Point mutations in a nanobody against an AMP-binding enzyme from Micrococcales

The target was an AMP-binding enzyme from Micrococcales, and the sequence used may be only one domain of it. Enzymes of this family use ATP to activate carboxylic acids.

Target sequence: MIISGGENISSIELEKALYSHPEVQDVAVVGISHDKWGERPLAYVVQVPESTVDEDQLRQHCAEHVAKFKVPDRIEFVAELPRTATGKVRKHTLRADQS

The binder was a nanobody of 119 residues, and both chains are numbered sequentially from their first residue.

Starting nanobody: QVQLVESGGGLVQAGGSLRLSCAASGSISDYVFTGWYRQAPGKQRELVATITLAGLINYADSVKGRFTISRDNAKNTVYLQMNSLKPEDTAVYYCRHRSYRGGRGENYWGQGTQVTVSS

Folding the sequences together gives this model.
Amino acid sequence: MIISGGENISSIELEKALYSHPEVQDVAVVGISHDKWGERPLAYVVQVPESTVDEDQLRQHCAEHVAKFKVPDRIEFVAELPRTATGKVRKHTLRADQS
Amino acid sequence: QVQLVESGGGLVQAGGSLRLSCAASGSISDYVFTGWYRQAPGKQRELVATITLAGLINYADSVKGRFTISRDNAKNTVYLQMNSLKPEDTAVYYCRHRSYRGGRGENYWGQGTQVTVSS
């Protein structure tokens, strides 16, 4: 659960919205510290091979599925997500990569 | 486990209609995306029509105005109504469901149903 400006934002809700885009191969959403709002959602996305989908397209897709305040501020494209042997995303690693 | 079964394919004359069904063994509300794809002999599989979790619908340009995707959650079934069929629509049609659970996405494909449009 991400708390932004006193509002609850479900990372799972955002992950489902993003994964509903057919060019998203994998996704994880984390809360990142924000000076004004406390936290904001940041999405990490693995694109399907040879996809040209970009940040603006995915943010717009997300806006069609969730309330506007829940839409991630940024979408960061990565080659893979850090996962445990059981397949769970290591979200602490993702948060640690942000300054 | 989810199983997808396509039905409704067959032989039809040009200008005719068919309705394809994709029945799922699990609840459709757990899926975030359903798509119909088709593959003609010697060609790559292509996206035909999609419906997302929120009910957003998209069509390939080649089928806009002729095909309609719809969903019946009570029956765990997604439909593709195909009108004004052309010989170019001849292909095996597949349904695909994508689900997201426990931080992991999964993809399910049906076995396909043949559609043949004669001139």

The judgements of binding in this section were derived from scores given to the interfaces of predicted structures, so poses and outcomes alike were computed, not measured. Whether any of these nanobodies binds in reality is unknown.

In the starting model, all three CDRs of the nanobody met a surface formed by target helices and the loops beside them. In CDR1, Val32 lay against Lys16, Tyr19 and Ser20 of the target, and Phe33 against Ser20 and Pro22. In CDR2, Thr52 touched Ser20 and hydrogen-bonded to His65, Ala54 also met His65, and Leu56 covered Glu64 and His65. CDR3 supplied most of the polar contacts. The Arg98 side chain hydrogen-bonded to the backbone of target residues Tyr19, His21 and Val24 and to the Tyr19 side chain, while also contacting Tyr19 and Pro22. Tyr100 hydrogen-bonded to Glu15 and lay against Glu15, Lys16, Tyr19 and Val27. The backbone of Gly103 bonded to Arg83, and Asn107 bonded to Tyr19. Mutations were introduced one at a time, each into the running best, which at first was this starting nanobody.

The first mutation was Y100K, in CDR3. The binder bearing Y100K was predicted to engage the target far less tightly than the running best did, which therefore stayed unchanged. Tyr100 had combined a hydrogen bond to target Glu15 with broad contact across Lys16, Tyr19 and Val27. With lysine there, the model could no longer place the nanobody reliably on the target. Lysine could in principle pair with Glu15, but it lacks an aromatic ring and would bring a positive charge near Lys16, which may be why it was a poor substitute.

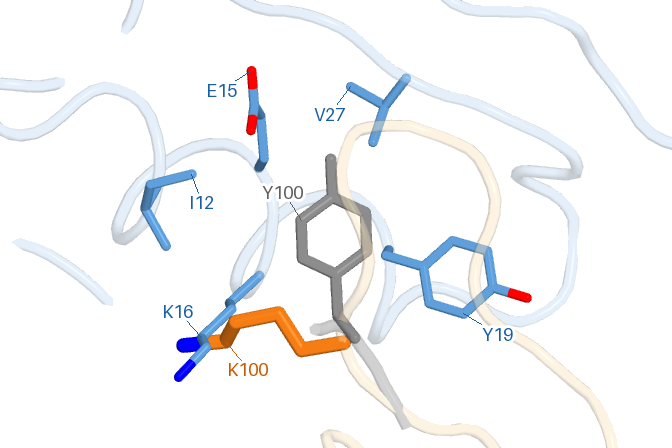
Close-up of Y100K laid onto the earlier design's pose, with the old side chain in gray, the new one in orange and target residues Ile12, Glu15, Lys16, Tyr19 and Val27 in blue. The close-ups each come from a single predicted structure, whose polar contacts are dashed; the text goes by what most predictions agree on, which may be fewer bonds.

The next mutation, R104T, also lay in CDR3. All told, the R104T variant was predicted to bind the target about as strongly as the running best, and it was not carried forward. Arg104 of the binder had made only glancing contact with Thr86 and Gly87 of the target, and Thr104 made equally slight contact with Arg83 and Gly87. A long charged side chain was thus exchanged for a short polar one at little predicted cost, presumably because neither was doing much at the interface.

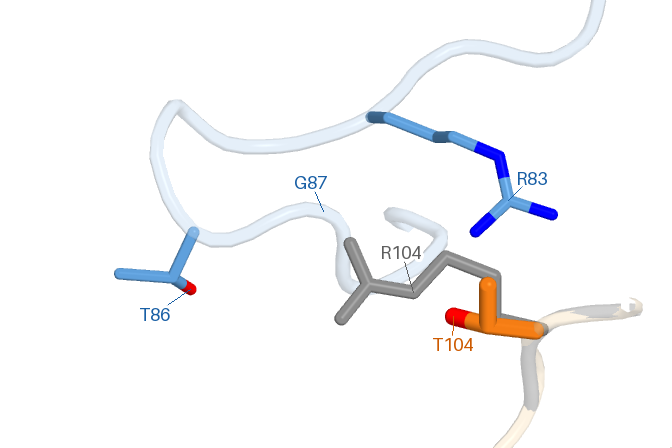
Close-up of R104T with target residues Arg83, Thr86 and Gly87.

T52S followed, in CDR2. The T52S mutant was expected to bind the target far less avidly than the running best, which was retained. Thr52 had touched target Ser20 and His65 and hydrogen-bonded to His65; for Ser52 no dependable pose was obtained. Serine keeps the hydroxyl group and loses only a methyl, so the ability to hydrogen-bond was not enough by itself. The small nonpolar contact made by that methyl may matter here, although so large a predicted loss from so small a change is not fully explained.

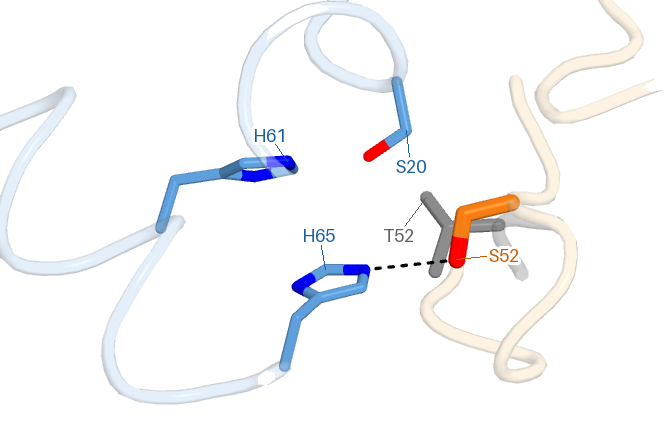
Close-up of T52S with target residues Ser20, His61 and His65.

Position 100 was then revisited with Y100I. The model's verdict on Y100I was a severely weakened interface with the target, and the running best kept its tyrosine. The contacts at stake were again those of Tyr100 with Glu15, Lys16, Tyr19 and Val27 of the target, and again the mutant had no trustworthy placement. Isoleucine is hydrophobic but has neither an aromatic ring nor a hydroxyl, so greasy character alone probably cannot replace what tyrosine offers at this site.

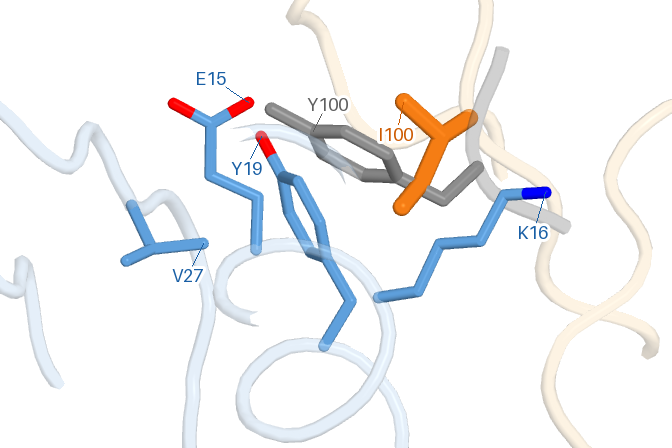
Close-up of Y100I with target residues Glu15, Lys16, Tyr19 and Val27.

In CDR1, the mutation V32T came next. The binder bearing V32T was predicted to engage the target far less tightly than the running best did, and valine remained. Val32 had rested against target residues Lys16, Tyr19 and Ser20, and the model lost its confident pose when threonine took over. The two side chains are similar in size, but threonine carries a polar hydroxyl in place of a methyl, which may suit this largely nonpolar contact poorly.

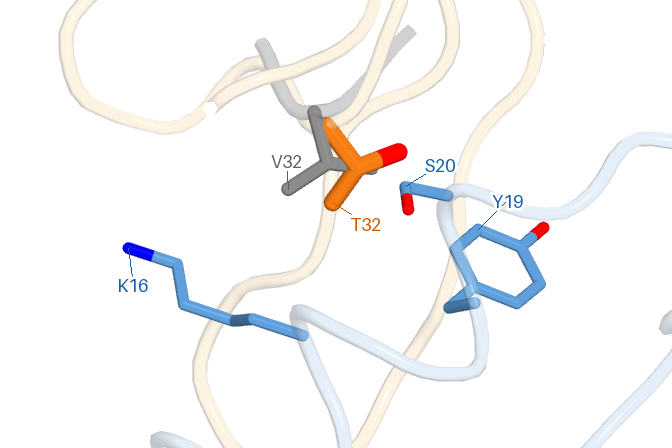
Close-up of V32T with target residues Lys16, Tyr19 and Ser20.

The same residue was next changed by V32I. All told, the V32I variant was predicted to bind the target much more weakly, so the running best was again unaltered. The valine contacts with target Lys16, Tyr19 and Ser20 were no longer reliably modelled. Isoleucine is as hydrophobic as valine and only one methylene larger, so polarity cannot account for this result. The contacts offer no clear explanation.

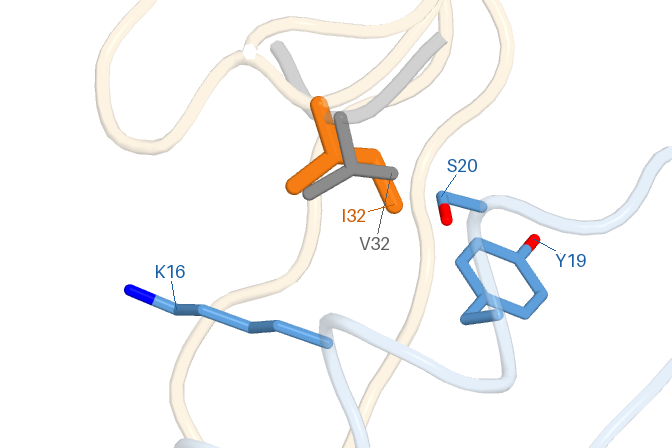
Close-up of V32I with target residues Lys16, Tyr19 and Ser20.

G105I moved attention back to CDR3. The G105I mutant was expected to bind the target far less avidly than the running best, and Gly105 was kept. This glycine had only brushed against Tyr19 of the target, so little direct contact was at risk, yet the model could not settle the mutant on the surface. Glycine has no side chain and tolerates backbone shapes that other residues do not; a bulky, branched isoleucine may have disturbed the loop itself.

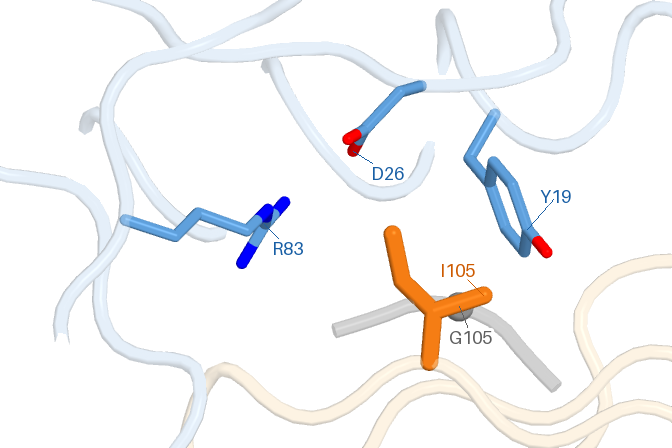
Close-up of G105I with target residues Tyr19, Asp26 and Arg83.

The mutation F33P replaced an aromatic residue of CDR1. According to the model, F33P greatly weakened the interface with the target, and the running best kept Phe33. The phenylalanine had covered Ser20 and Pro22 of the target, whereas the proline mutant yielded no credible pose. Proline is smaller and also restricts the backbone, so either the lost surface or a disturbed loop could be responsible.

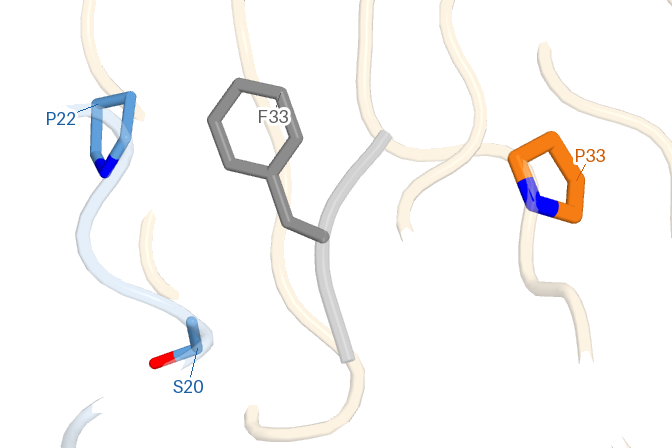
Close-up of F33P laid onto the earlier design's pose, with target residues Ser20 and Pro22.

V32S was a further change at position 32. The binder bearing V32S was predicted to engage the target far less tightly than the running best did, which was carried on as before. Once more the contacts of Val32 with target Lys16, Tyr19 and Ser20 gave way to an uncertain placement. Serine is both smaller and more polar than valine, and it probably offers too little nonpolar surface at this position.

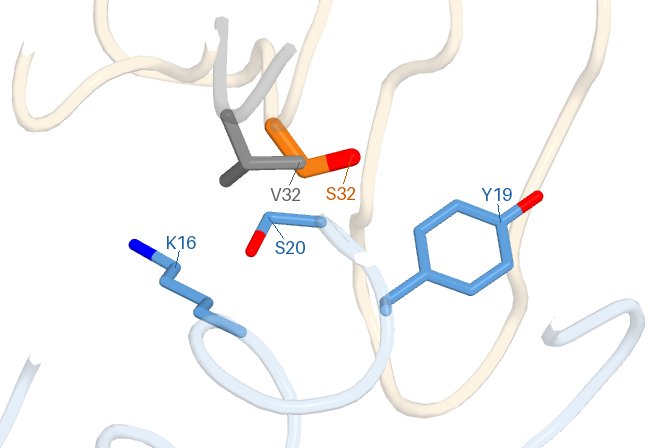
Close-up of V32S with target residues Lys16, Tyr19 and Ser20.

Next came L56I, in CDR2. All told, the L56I variant was predicted to bind the target more strongly, and it became the running best. Leu56 had lain against Glu64 and His65 of the target, while Ile56 contacted only His65 in the new model. The listed contacts therefore shrank as the prediction improved, and they do not explain the gain. Leucine and isoleucine are equal in size and hydrophobicity to a first approximation, differing in where the chain branches.

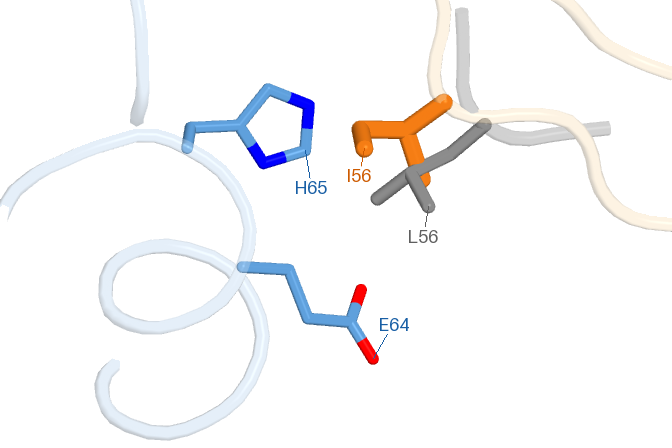
Close-up of L56I with target residues Glu64 and His65.

With Ile56 in place, G103F was introduced into CDR3. The G103F mutant was expected to bind the target far less avidly than the running best, and Gly103 was retained. Here the model did place the new residue: Phe103 lay against target Ile12, and the backbone bond from position 103 to Arg83 persisted. An added hydrophobic contact thus came with a large predicted loss. The contacts at this residue do not show why, though a large ring in place of glycine may have strained the loop.

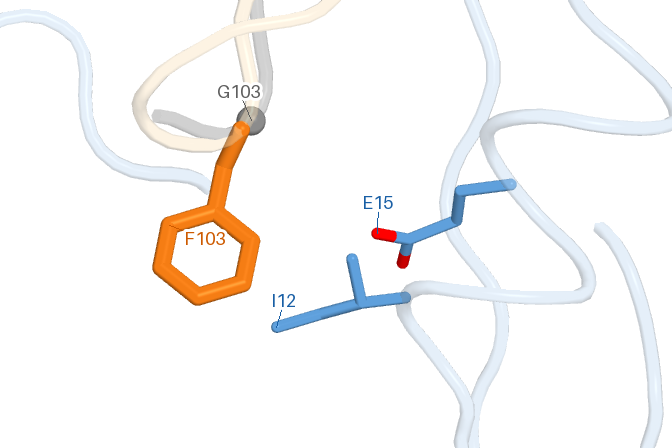
Close-up of G103F with target residues Ile12 and Glu15.

L53F returned to CDR2. The model indicated that L53F strengthened the interface with the target, and the mutation was carried forward alongside L56I. Leu53 had made no steady contact with the target. Phe53, by contrast, lay against Ala17, Ser20 and His65, and neighbouring Ile56 regained its contact with Glu64. The larger aromatic side chain probably reached a surface that leucine had left uncovered.

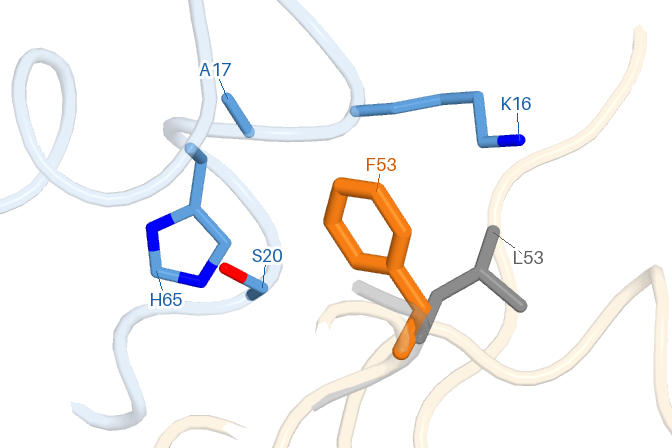
Close-up of L53F with target residues Lys16, Ala17, Ser20 and His65.

The following mutation, R98Y, fell in CDR3. The binder bearing R98Y was predicted to engage the target far less tightly than the running best did, and the arginine stayed. The Arg98 side chain had hydrogen-bonded to the backbone of target Tyr19, His21 and Val24 and to the Tyr19 side chain, besides resting against Tyr19. No firm pose was found with tyrosine. Its single hydroxyl probably cannot replace the several hydrogen bonds that arginine made at once.

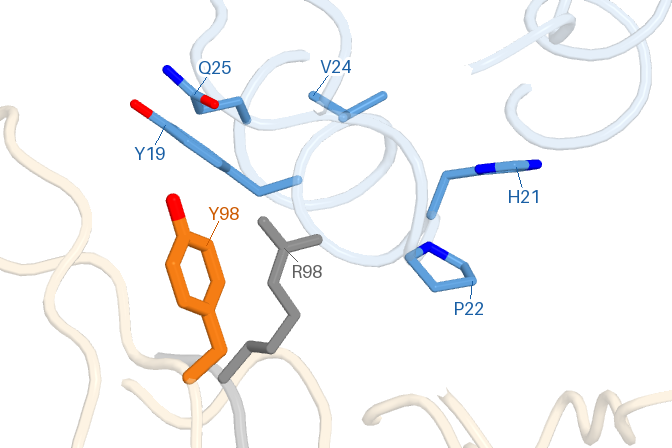
Close-up of R98Y with target residues Tyr19, His21, Pro22, Val24 and Gln25.

S99T altered the adjacent residue. All told, the S99T variant was predicted to bind the target about as well as the running best, which was left as it stood. Both Ser99 and Thr99 merely grazed target Tyr19. Elsewhere, a hydrogen bond from the backbone of binder Glu106 to Tyr19 disappeared from the model without a marked effect on the prediction. An extra methyl at so peripheral a position would be expected to matter little.

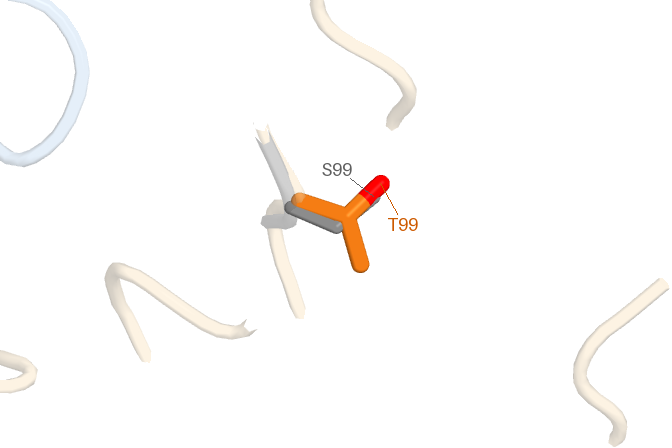
Close-up of S99T, in which no target residue is close enough to be drawn.

In CDR2, I56V was then made. The I56V mutant was expected to bind the target much as the running best did, and Ile56 was kept. Both side chains lay against Glu64 and His65 of the target. Valine is one methylene shorter but likewise nonpolar and branched close to the backbone, which is consistent with the unchanged contacts.

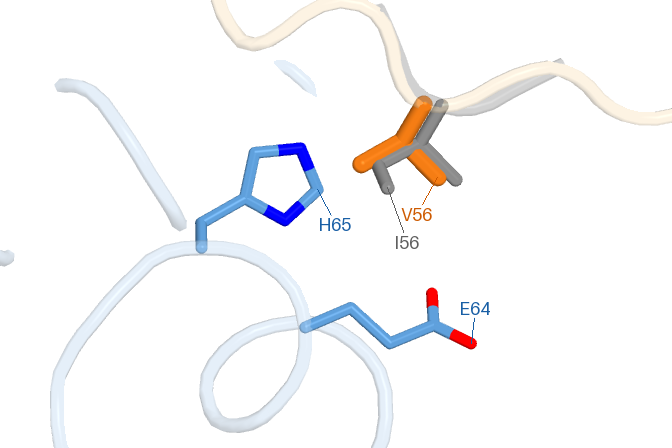
Close-up of I56V with target residues Glu64 and His65.

F33L changed the CDR1 phenylalanine a second time. By the model's reckoning, F33L left the interface with the target essentially intact, and the running best continued with Phe33. Leu33 still covered target Ser20 and Pro22. Framework residue Leu47 of the binder gained contact with Pro22, while the Glu106 backbone bond to Tyr19 was lost. The aromatic ring therefore seems dispensable here, provided that a sizeable hydrophobic side chain remains.

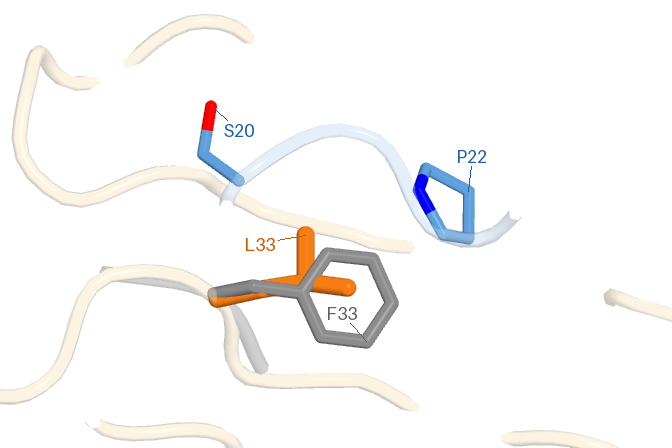
Close-up of F33L with target residues Ser20 and Pro22.

R98D put an acidic residue at position 98. The binder bearing R98D was predicted to engage the target far less tightly than the running best did, and Arg98 was retained again. The hydrogen bonds of the arginine to the backbone of target Tyr19, His21 and Val24 and to the Tyr19 side chain had no counterpart in a reliable model of the mutant. Aspartate is shorter and reverses the charge, so it probably can neither reach nor satisfy the same partners.

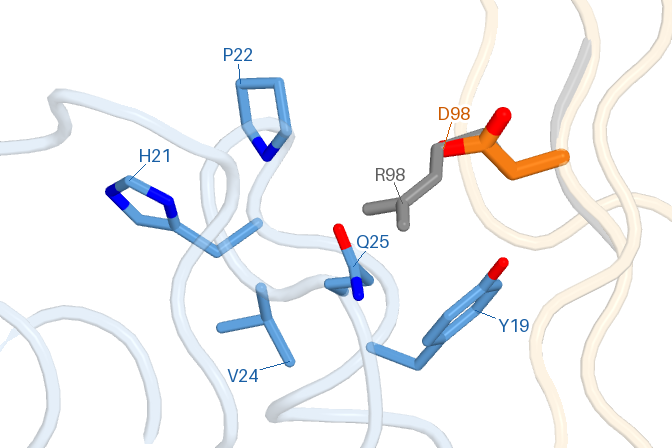
Close-up of R98D laid onto the earlier design's pose, with target residues Tyr19, His21, Pro22, Val24 and Gln25.

S99N tested position 99 once more. All told, the S99N variant was predicted to bind the target no differently to any clear degree, and serine was kept. Asn99, like Ser99, only skimmed target Tyr19. A larger polar side chain brought no substantial new contact at this position, in keeping with the flat result.

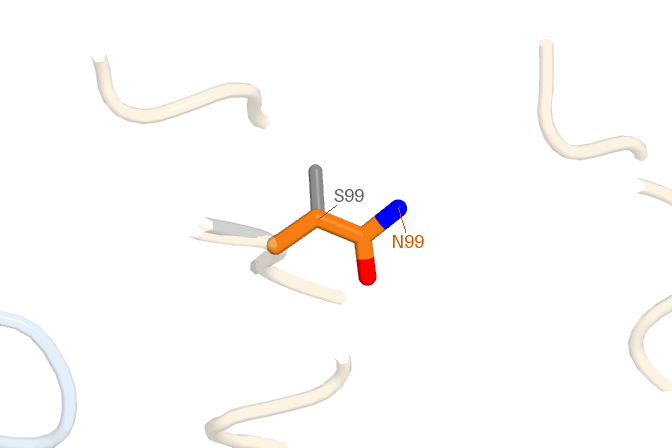
Close-up of S99N, in which no target residue is close enough to be drawn.

The last mutation was V32L, in CDR1. The V32L mutant was expected to bind the target more avidly than the running best, and it replaced it. Leu32 met the same target residues as Val32 had, namely Lys16, Tyr19 and Ser20. Around it, binder Asp30 formed a salt bridge with Lys16, Leu47 reached Pro22, and the Arg98 side chain gained a hydrogen bond to the backbone of Gln25. Against this, Arg98 lost its bonds to the Tyr19 side chain and the His21 backbone, and Tyr100 lost its contact with Glu15. The gain may owe more to this rearrangement than to leucine's own contacts.

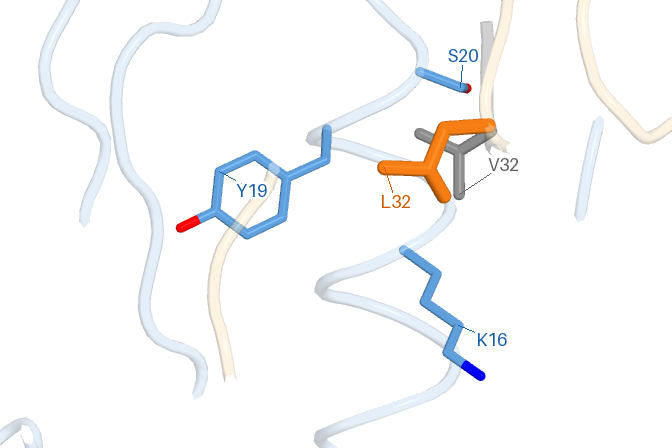
Close-up of V32L with target residues Lys16, Tyr19 and Ser20.

The overall best was thus the nanobody carrying V32L/L53F/L56I, predicted to bind far more strongly than the starting one, with a confidently modelled interface.

Final nanobody: QVQLVESGGGLVQAGGSLRLSCAASGSISDYLFTGWYRQAPGKQRELVATITFAGIINYADSVKGRFTISRDNAKNTVYLQMNSLKPEDTAVYYCRHRSYRGGRGENYWGQGTQVTVSS

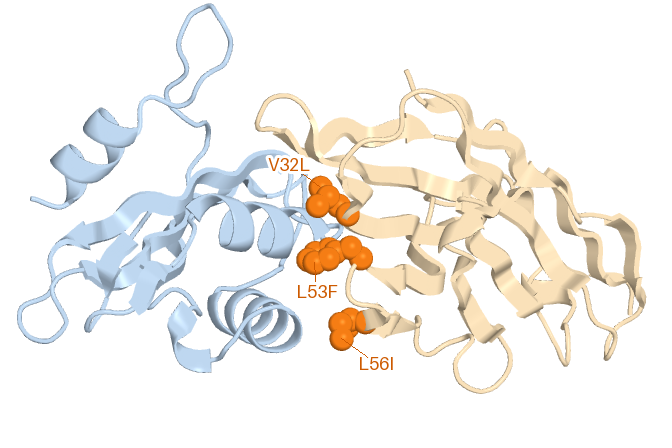
The whole final complex, with the target in pale blue, the binder in pale orange and the side chains that differ from the start as orange spheres.

Taken together, the predictions favored a binder that sets a hydrophobic surface from CDR1 and CDR2 beside a polar anchor in CDR3. At position 32, facing Lys16, Tyr19 and Ser20 of the target, leucine was preferred. Valine was acceptable, while serine, threonine and even isoleucine were strongly disfavored, so hydrophobicity alone is not a sufficient guide there. Position 33, over Ser20 and Pro22, accepted phenylalanine or leucine but not proline. Position 53 favored phenylalanine, which reached Ala17, Ser20 and His65. Position 56 favored isoleucine over leucine, with valine about equal to isoleucine, for reasons the contacts leave open. Threonine at position 52 is best kept, since even serine was predicted to be costly.

In CDR3, the predictions favored keeping Arg98, whose side chain hydrogen-bonds to exposed backbone of the target around Tyr19 to Gln25; neither tyrosine nor aspartate could stand in for it. Tyr100 likewise appeared hard to replace, as both lysine and isoleucine failed badly in the model. It still lay against Ile12, Lys16 and Tyr19 in the final complex, without its original bond to Glu15, so its aromatic surface may count for more than that bond. Bulky residues at Gly103 and Gly105 are best avoided, even where they promise an extra contact. Positions 99 and 104 tolerated the changes made there and seem to contribute little. Arg104 ended close to target Arg83, a like charge, so an acidic residue there would be a reasonable but untested idea. Asp30, which paired with Lys16 in the final model, also seems worth keeping, though it was never varied.